# An antibody Fv against a ubiquitin-like protein from Helotiales

The starting design was an antibody Fv lying across strand and helix residues of its target, a ubiquitin-like domain-containing protein from Helotiales (possibly a single domain of it). All structures and binding outcomes here came from a model, and none was measured.

Target: MSDNGSPDRSSPPVKDKPETLSIKVKDQNNQEMTFKIKYTTKLEKVMAAYCKAQEIDIGTRRFLFEGHRIQKDDTPQSLEMEDDDMIDVFVEQQGGTQ

Starting design: VH: QVQLVQSGAEVKKPGSSVKVSCKASGGTSSDDAISWVRQAPGQGLEWMGWILIDDGIANYAQKFQGRVIITADESSNTAYMELNSLKSEDTAVYYCAKESIKNKGDEEDKGIRASDIWGQGTMVTVSS VL: DIVLTQTPLSLPVSLGDQASISCRSSQSLLSSSGNTYLHWYLQKPGQSPKLLIYKVSNRISGVPDRFSGSGSGTDFTLKISRVEAEDLGVYFCSQDLFLMTTTFGAGTKLELK

A model of the two together, with the target as the first chain:
């Protein structure tokens, strides 16, 4: 049984997505920031904007999407992100000589 | 010298939408944000969201998510705020304001991180 | 949401008086970076708000030194040492501790007796 048996039933296919989407950035204290960005926006810009807003050094944080660290050239398009998808922010592991 | 010039007053019917523009002149940087704040007659100030003009990255207050769209046109240094499904309670003056978000590398003057330059305001009246 | 409570809501003064306006936050405005994100704005009749003081006590360039801000944690005060006619209007405190939760106090109207 298939849900795609009617090619003309739905006028707009999925690839008619809006030009922008909402991305949420959530820290370990459950505080969320919502960013409205283009699917082609490099997520590094979102991470930088988040860190500037929080007045923190980006190097002290790691940003994950679905458990994987976001890379420099990742975009919502390249990661196949959808509206309201979540980026998780964690403090980078602090080494110790304990 | 950054100046913010907003589009003119609007009269709207309930259920319609309004889009207010805010043109920044005198230069902006990716470290600056344009915030949108409204003020109903005789009332206080209510923050709606902000946008980085150069990047198009926006953020919204929870109260307005789903009804407000904040966008920017980097080529014209113009931010826009669109409010949908208007109600009479949306009658207000809508302000844009510049918010400086500086990196820590500028040791002489720490980031203000507050709205230090405001537009002149745009009156939006929602009535039948 | 972080609630800011301003007192008084109306402050009648004579020119030359000292004025004192209180802003109390429902939670601490001190960030882990050491900054406290409490700001003061003045809105004169028919005008846009103007930033006076940011991060508790820092005056914006051009703001006279008769304005001073103080406080920490949850309790903050704006003082005007000698009120002038140009100081009349509505004063708002504001917080943006996490940027996402910007809120304003209800305002304090500074007006002539």
């Amino acid at each position: 049984m298939s849900d795609n048996g009617s090619p003309d039933r739905s006028s707009p296919p999925v690839k008619d997505k809006p030009e922008t989407l909402s991305i949420k950035v959530k820290d370990q204290n459950n505080q969320e920031m919502t960013f409205k960005i283009k699917y082609t926006t490099k997520l590094e810009k979102v991470m930088a904007a988040y860190c500037k807003a929080q007045e923190i050094d980006i190097g002290t944080r790691r940003f994950l999407f679905e458990g994987h660290r976001i890379q420099k050239d990742d975009t919502p398009q390249s990661l196949e992100m959808e509206d309201d998808d979540m980026i998780d922010v964690f403090v980078e592991q602090q080494g110790g000589t304990q | 010298q950054v100046q913010l010039v907003q589009s003119g007053a609007e009269v709207k019917k309930p259920g319609s939408s309004v889009k207010v523009s805010c043109k920044a002149s005198g230069g902006t940087s990716s470290d600056d944000a344009i915030s949108w704040v409204r003020q109903a007659p005789g009332q206080g100030l209510e923050w709606m969201g902000w946008i980085l003009i150069d990047d198009g990255i926006a953020n919204y207050a929870q109260k307005f998510q789903g009804r407000v769209i904040i966008t920017a046109d980097e080529s014209s240094n113009t931010a826009y705020m669109e409010l949908n499904s208007l109600k009479s309670e949306d009658t207000a003056v809508y302000y844009c304001a510049k918010e400086s978000i500086k990196n820590k590398g500028d040791e002489e003057d720490k980031g203000i991180r507050a709205s230090d330059i405001w537009g002149q305001g745009t009156m939006v009246t929602v009535s039948s | 949401d972080i609630v800011l409570t301003q007192t008084p809501l109306s402050l009648p003064v004579s020119l030359g008086d000292q004025a004192s306006i209180s802003c109390r936050s429902s939670q601490s405005l001190l960030s882990s970076s050491g900054n406290t994100y409490l700001h003061w704005y003045l809105q004169k009749p028919g005008q846009s708000p103007k930033l006076l003081i940011y991060k508790v006590s820092n005056r914006i360039s051009g703001v006279p030194d008769r304005f001073s801000g103080s406080g920490s944690g949850t309790d903050f005060t704006l003082k005007i040492s000698r009120v002038e006619a140009e100081d009349l209007g509505v004063y708002f405190c504001s917080q943006d501790l996490f940027l996402m939760t910007t809120t304003f106090g209800a305002g304090t109207k500074l007006e002539l007796k």

Binder residues carry H: for the heavy chain or L: for the light, numbered sequentially along each chain. Unprefixed residues belong to the target.

CDR-H2 lay along the target strand from Thr34 to Ile37 and reached the helix at Lys45, Val46 and Ala49. CDR-H1 and CDR-H3 met Lys52, CDR-L3 covered Gln31, Met33 and Ala53, and side chains from both chains surrounded Glu55. Each design was compared with the parent sequence, the best found up to that point.

## 1. Arginine 113 in CDR-H3

H:Arg113, which hydrogen-bonded to the backbone of Ala53 and rested against Glu55, was changed to asparagine. The replacement was predicted to be deleterious. The model could not place the variant with confidence. Asparagine is short and neutral, so it probably could neither reach that backbone nor complement the nearby acid.

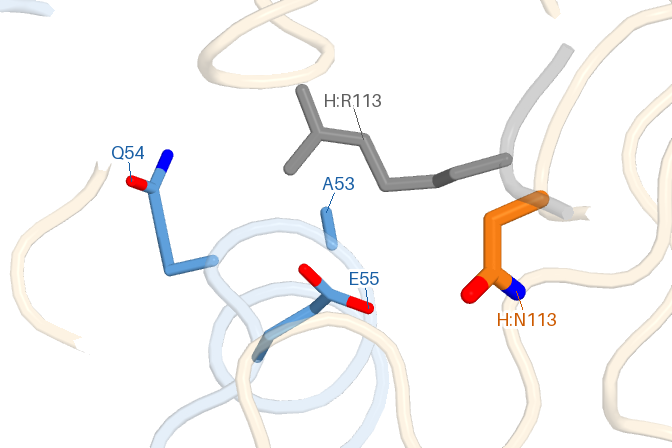
H: arginine 113 (gray) to asparagine (orange), overlaid on the parent pose, with target Ala53, Gln54 and Glu55 in blue. Dashes in these pictures mark polar contacts in a single prediction; only those that persist from model to model count as bonds in the text.

## 2. Alanine 58 in CDR-H2

The replacement was H: alanine 58 to leucine, at a residue whose backbone hydrogen-bonded to that of Lys36. Predicted binding was stronger, and this design became the parent sequence.

Leucine kept the hydrogen bond and also packed against Lys36, while L:Met100 gained contact with Phe35. Lysine has a long hydrocarbon stem beneath its charge, which likely gave leucine a nonpolar surface to cover.

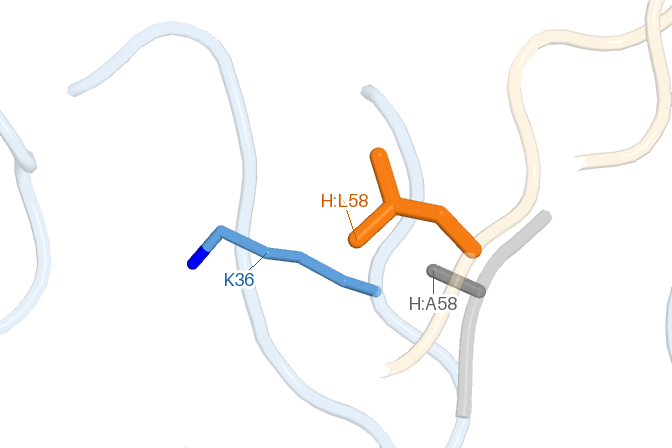
H: alanine 58 to leucine, beside target Lys36.

## 3. Glycine 56 in CDR-H2

H:Gly56 only grazed Lys36 before it was changed to methionine. By the model, this design was far less likely to bind. No reliable pose emerged, so the contacts offered no explanation. Glycine allows backbone angles that other residues resist, and the loop may have depended on them.

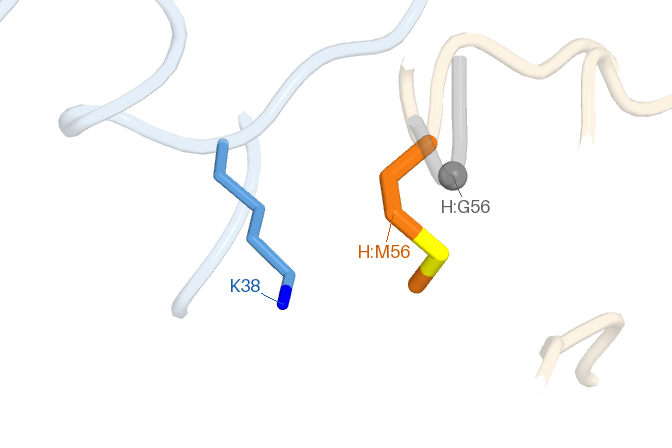
H: glycine 56 to methionine, with target Lys38.

## 4. Lysine 55 in CDR-L2

This design changed L: lysine 55 to tyrosine, where the lysine had formed a salt bridge with Glu55. The change was computed to be highly unfavorable, and the complex had no dependable arrangement. Tyrosine can donate a hydrogen bond but has no positive charge, which suggested that the ion pair mattered.

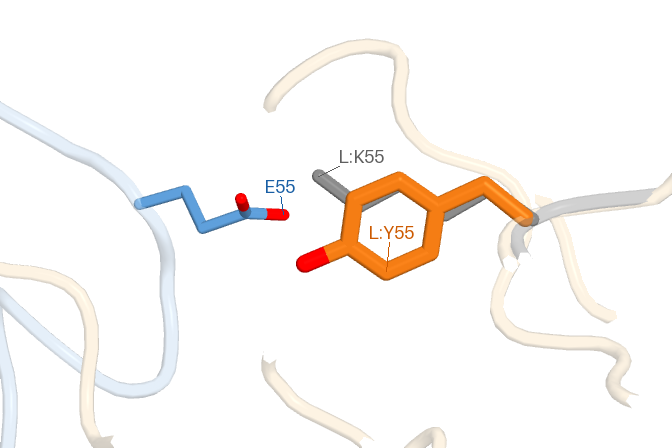
L: lysine 55 to tyrosine, overlaid on the parent pose near target Glu55.

## 5. Leucine 99 in CDR-L3

L:Leu99, packed against Ala53 in the parent sequence, was changed to glycine. The replacement was predicted to be beneficial and was carried forward.

Glycine barely brushed Met33 and Ala53, and H:Asn59 lost its packing against Thr34, so the contacts did not explain the gain. Removing the side chain may have relieved crowding or let the loop relax.

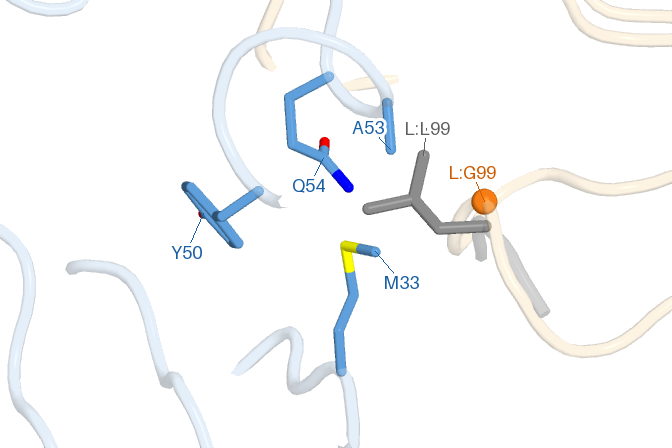
L: leucine 99 to glycine, facing target Met33, Tyr50, Ala53 and Gln54.

## 6. Arginine 113 in CDR-H3, on the new parent

H: arginine 113 to asparagine was tried again, with the arginine now touching both Ala53 and Glu55 and still bonding to the Ala53 backbone. Predicted binding was much weaker. Once more the pose was uncertain. Similar results in two backgrounds supported a need for arginine's reach, its charge, or both.

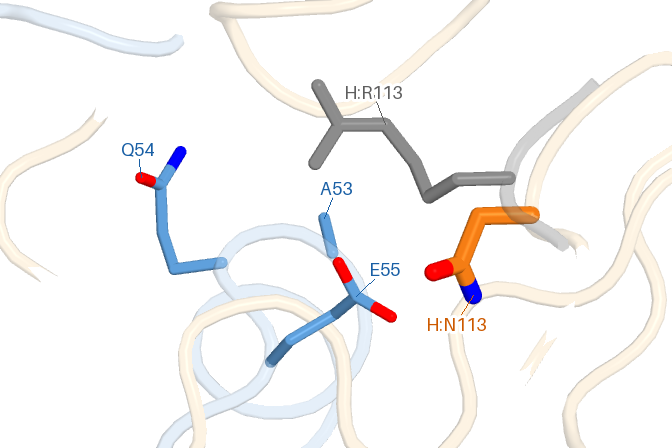
H: arginine 113 to asparagine, overlaid on the parent pose beside target Ala53, Gln54 and Glu55.

## 7. Isoleucine 57 in CDR-H2

H:Ile57 sat among Phe35, Ile37, Thr41, Lys45 and Val46, and was changed to threonine. This was predicted to be very harmful, and the model settled on no trustworthy complex. Threonine shares isoleucine's branching but is smaller and carries a hydroxyl. It probably filled this largely hydrophobic site between strand and helix poorly.

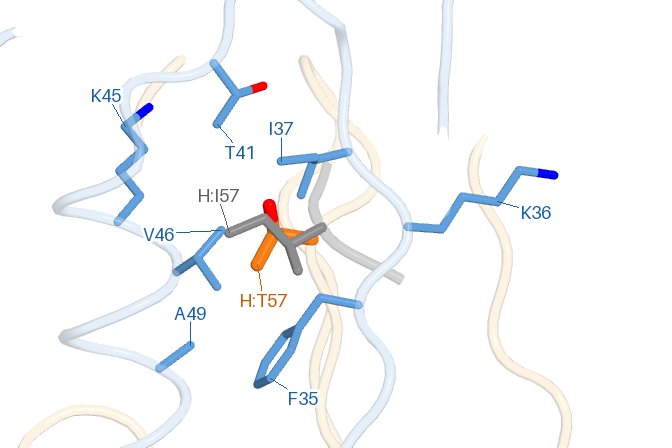
H: isoleucine 57 to threonine, among target Phe35, Ile37, Thr41, Lys45 and Val46.

## 8. Aspartate 55 in CDR-H2

Next came H: aspartate 55 to tyrosine. The aspartate had lain against Lys45 and formed a salt bridge with it. The model rated the variant much less likely to bind.

Tyrosine still touched Lys45, but the salt bridge was gone and H:Trp50 no longer packed on Phe35. The large ring may have disturbed the seating of the loop, although this design could not separate added bulk from lost charge.

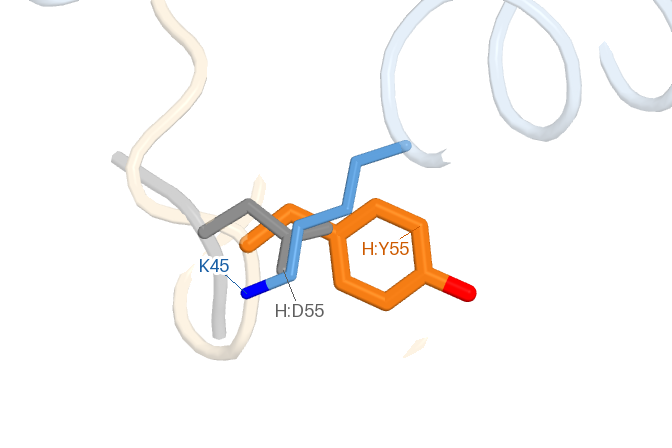
H: aspartate 55 to tyrosine, next to target Lys45.

## 9. Leucine 58 and lysine 110 in the heavy chain

Two replacements came together: H: leucine 58 to isoleucine and H: lysine 110 to arginine. The leucine had packed on Lys36 and bonded to its backbone, while the lysine had skimmed Glu55. The pair was computed to be unfavorable.

Isoleucine kept the backbone bond but lost the packing, and arginine added a hydrogen bond to the Ile56 backbone. The lost packing was a plausible cause, though neither replacement was tested alone.

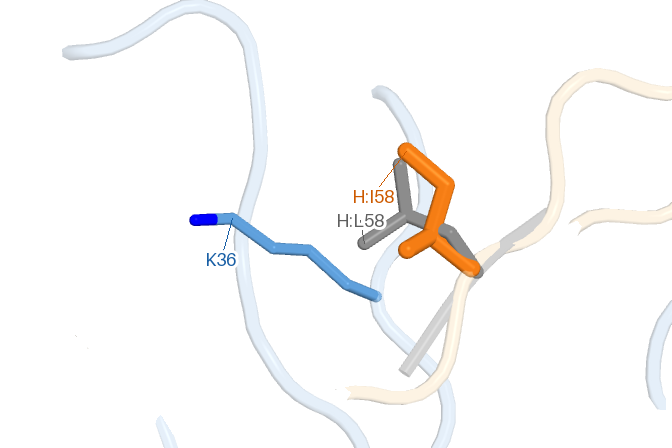
H: leucine 58 to isoleucine, beside target Lys36.

## 10. Lysine 55 and glycine 99 in the light chain

This design combined L: lysine 55 to asparagine with L: glycine 99 to tryptophan. The lysine had paired with Glu55, and the glycine had lain lightly against Met33 and Ala53. Predicted binding was far weaker, with no well-defined pose. The missing charge, crowding by tryptophan, or both could have been responsible.

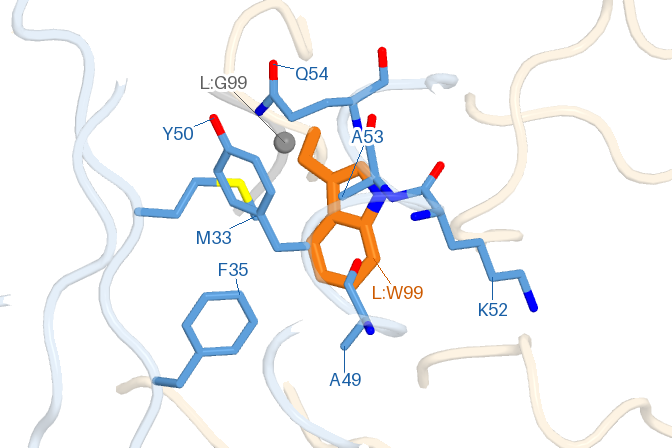
L: glycine 99 to tryptophan, overlaid on the parent pose near target Met33, Phe35, Ala49 and Ala53.

## 11. Leucine 58 and glycine 111 in the heavy chain

H: leucine 58 to alanine accompanied H: glycine 111 to asparagine. The leucine had held Lys36 through backbone and side chain, and the glycine had scarcely met Glu55. Together they were predicted to be harmful.

Alanine retained only the backbone bond, while asparagine hydrogen-bonded to Glu55. The result fitted the preference for leucine in design 2, but the asparagine's own effect remained unknown.

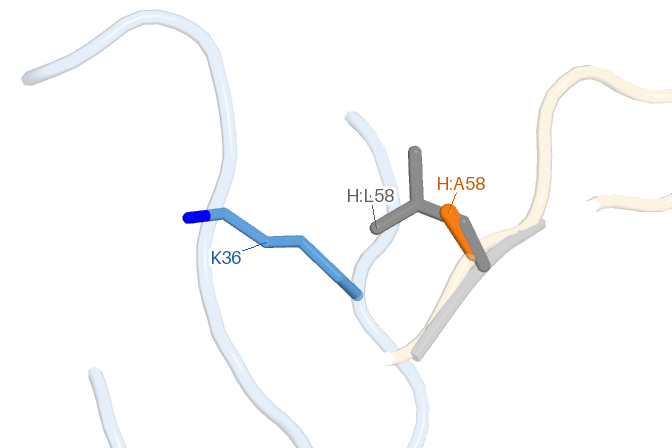
H: leucine 58 to alanine, beside target Lys36.

## 12. Lysine 55 in CDR-L2

L:Lys55, the salt-bridge partner of Glu55, was changed to isoleucine. The outcome was computed to be strongly unfavorable. Isoleucine made no lasting target contact, and H:Arg113 also lost its packing on Glu55. Every uncharged residue tried here accompanied a large predicted loss, implying that the charge helped organize this site.

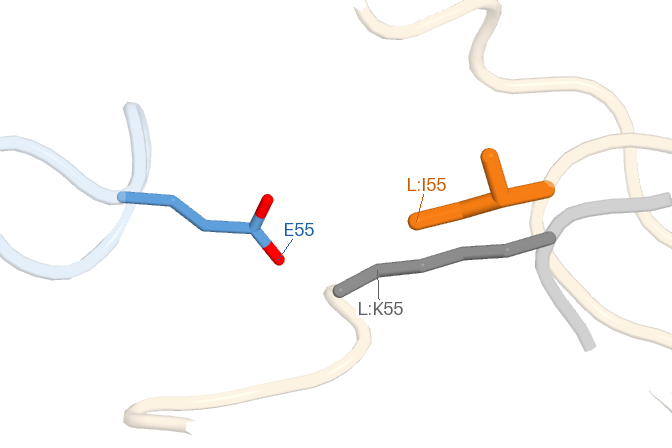
L: lysine 55 to isoleucine, near target Glu55.

## 13. Phenylalanine 98 in CDR-L3

The replacement was L: phenylalanine 98 to arginine, removing a ring that had rested on Gln31. The model judged this design less likely to bind. Arginine made only glancing contact with Glu32, Met33 and Gln54, although H:Asp31 gained packing on Lys52. A flexible, charged side chain may have suited this spot less well than an aromatic one.

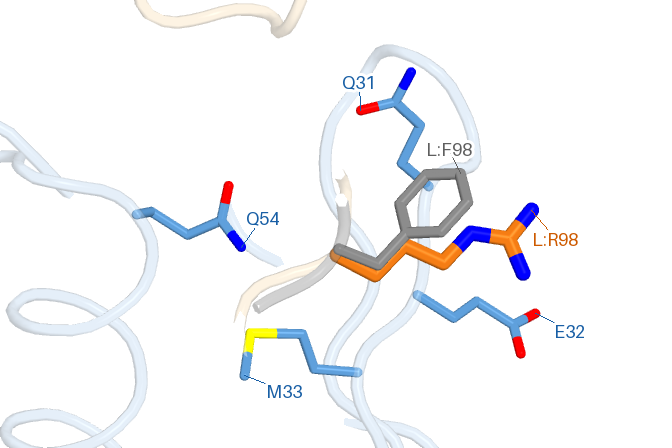
L: phenylalanine 98 to arginine, with target Gln31, Glu32, Met33 and Gln54.

## 14. Aspartate 55 in CDR-H2 and phenylalanine 98 in CDR-L3

H: aspartate 55 to serine was paired with L: phenylalanine 98 to tryptophan. The aspartate had formed a salt bridge with Lys45, and the phenylalanine had packed on Gln31. Predicted binding was much stronger, and both replacements entered the parent sequence.

Serine hardly touched Lys45, tryptophan only brushed Glu32, Met33 and Gln54, and H:Asn59 regained packing on Thr34. These contacts did not account for so large a gain, and neither replacement could be credited alone. The Lys45 salt bridge was dispensable here, which made bulk the likelier problem in design 8.

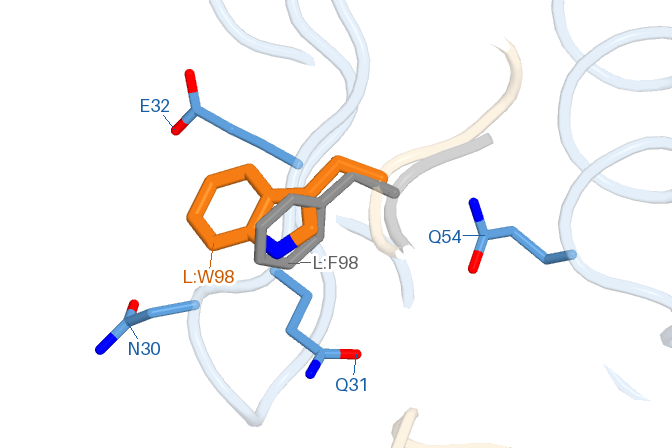
L: phenylalanine 98 to tryptophan, with target Asn30, Gln31, Glu32 and Gln54.

## 15. Glycine 56 in CDR-H2 and methionine 100 in CDR-L3

The replacements were H: glycine 56 to aspartate and L: methionine 100 to leucine. The glycine had grazed Lys36, and the methionine had grazed Met33 and Ala53. The combination was predicted to be deleterious.

Aspartate approached Lys36 and Lys38 without forming a salt bridge, leucine just reached Met33, and H:Ile57 lost contact with Thr41. As in design 3, replacing glycine may have distorted CDR-H2, though the leucine could also have contributed.

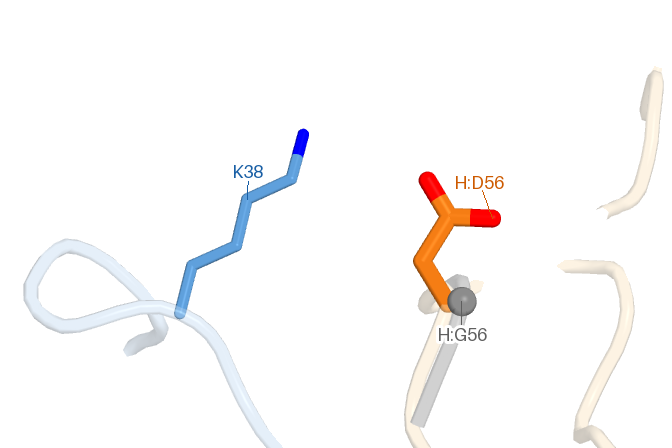
H: glycine 56 to aspartate, near target Lys38.

## What the target wanted from a binder

Design 14 was the best overall, with a confidently modelled interface and far stronger predicted binding than the start. It carried H:Ser55, H:Leu58, L:Trp98 and L:Gly99.

Final design: VH: QVQLVQSGAEVKKPGSSVKVSCKASGGTSSDDAISWVRQAPGQGLEWMGWILIDSGILNYAQKFQGRVIITADESSNTAYMELNSLKSEDTAVYYCAKESIKNKGDEEDKGIRASDIWGQGTMVTVSS VL: DIVLTQTPLSLPVSLGDQASISCRSSQSLLSSSGNTYLHWYLQKPGQSPKLLIYKVSNRISGVPDRFSGSGSGTDFTLKISRVEAEDLGVYFCSQDLWGMTTTFGAGTKLELK

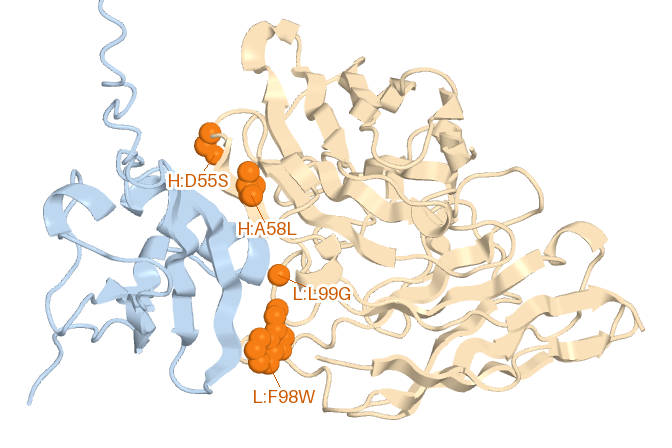
The final complex, with the target pale blue, the binder pale orange and side chains that differ from the start as orange spheres.

The predictions favored two main anchors. One was hydrophobic, with H:Ile57 filling the site around Phe35, Ile37 and Val46, H:Trp50 against Phe35, and H:Leu58 covering Lys36 while bonding to its backbone. The other was polar, with Glu55 met by the positive L:Lys55 and H:Arg113 and by hydrogen bonds from L:Asn35 and L:Tyr37.

Around these anchors, the model preferred glycine at H:56 and L:99 and, as a pair, a small serine at H:55 with an aromatic tryptophan at L:98. It disfavored uncharged residues at L:55 or H:113, a smaller polar residue at H:57, a bulky ring at H:55 and arginine at L:98.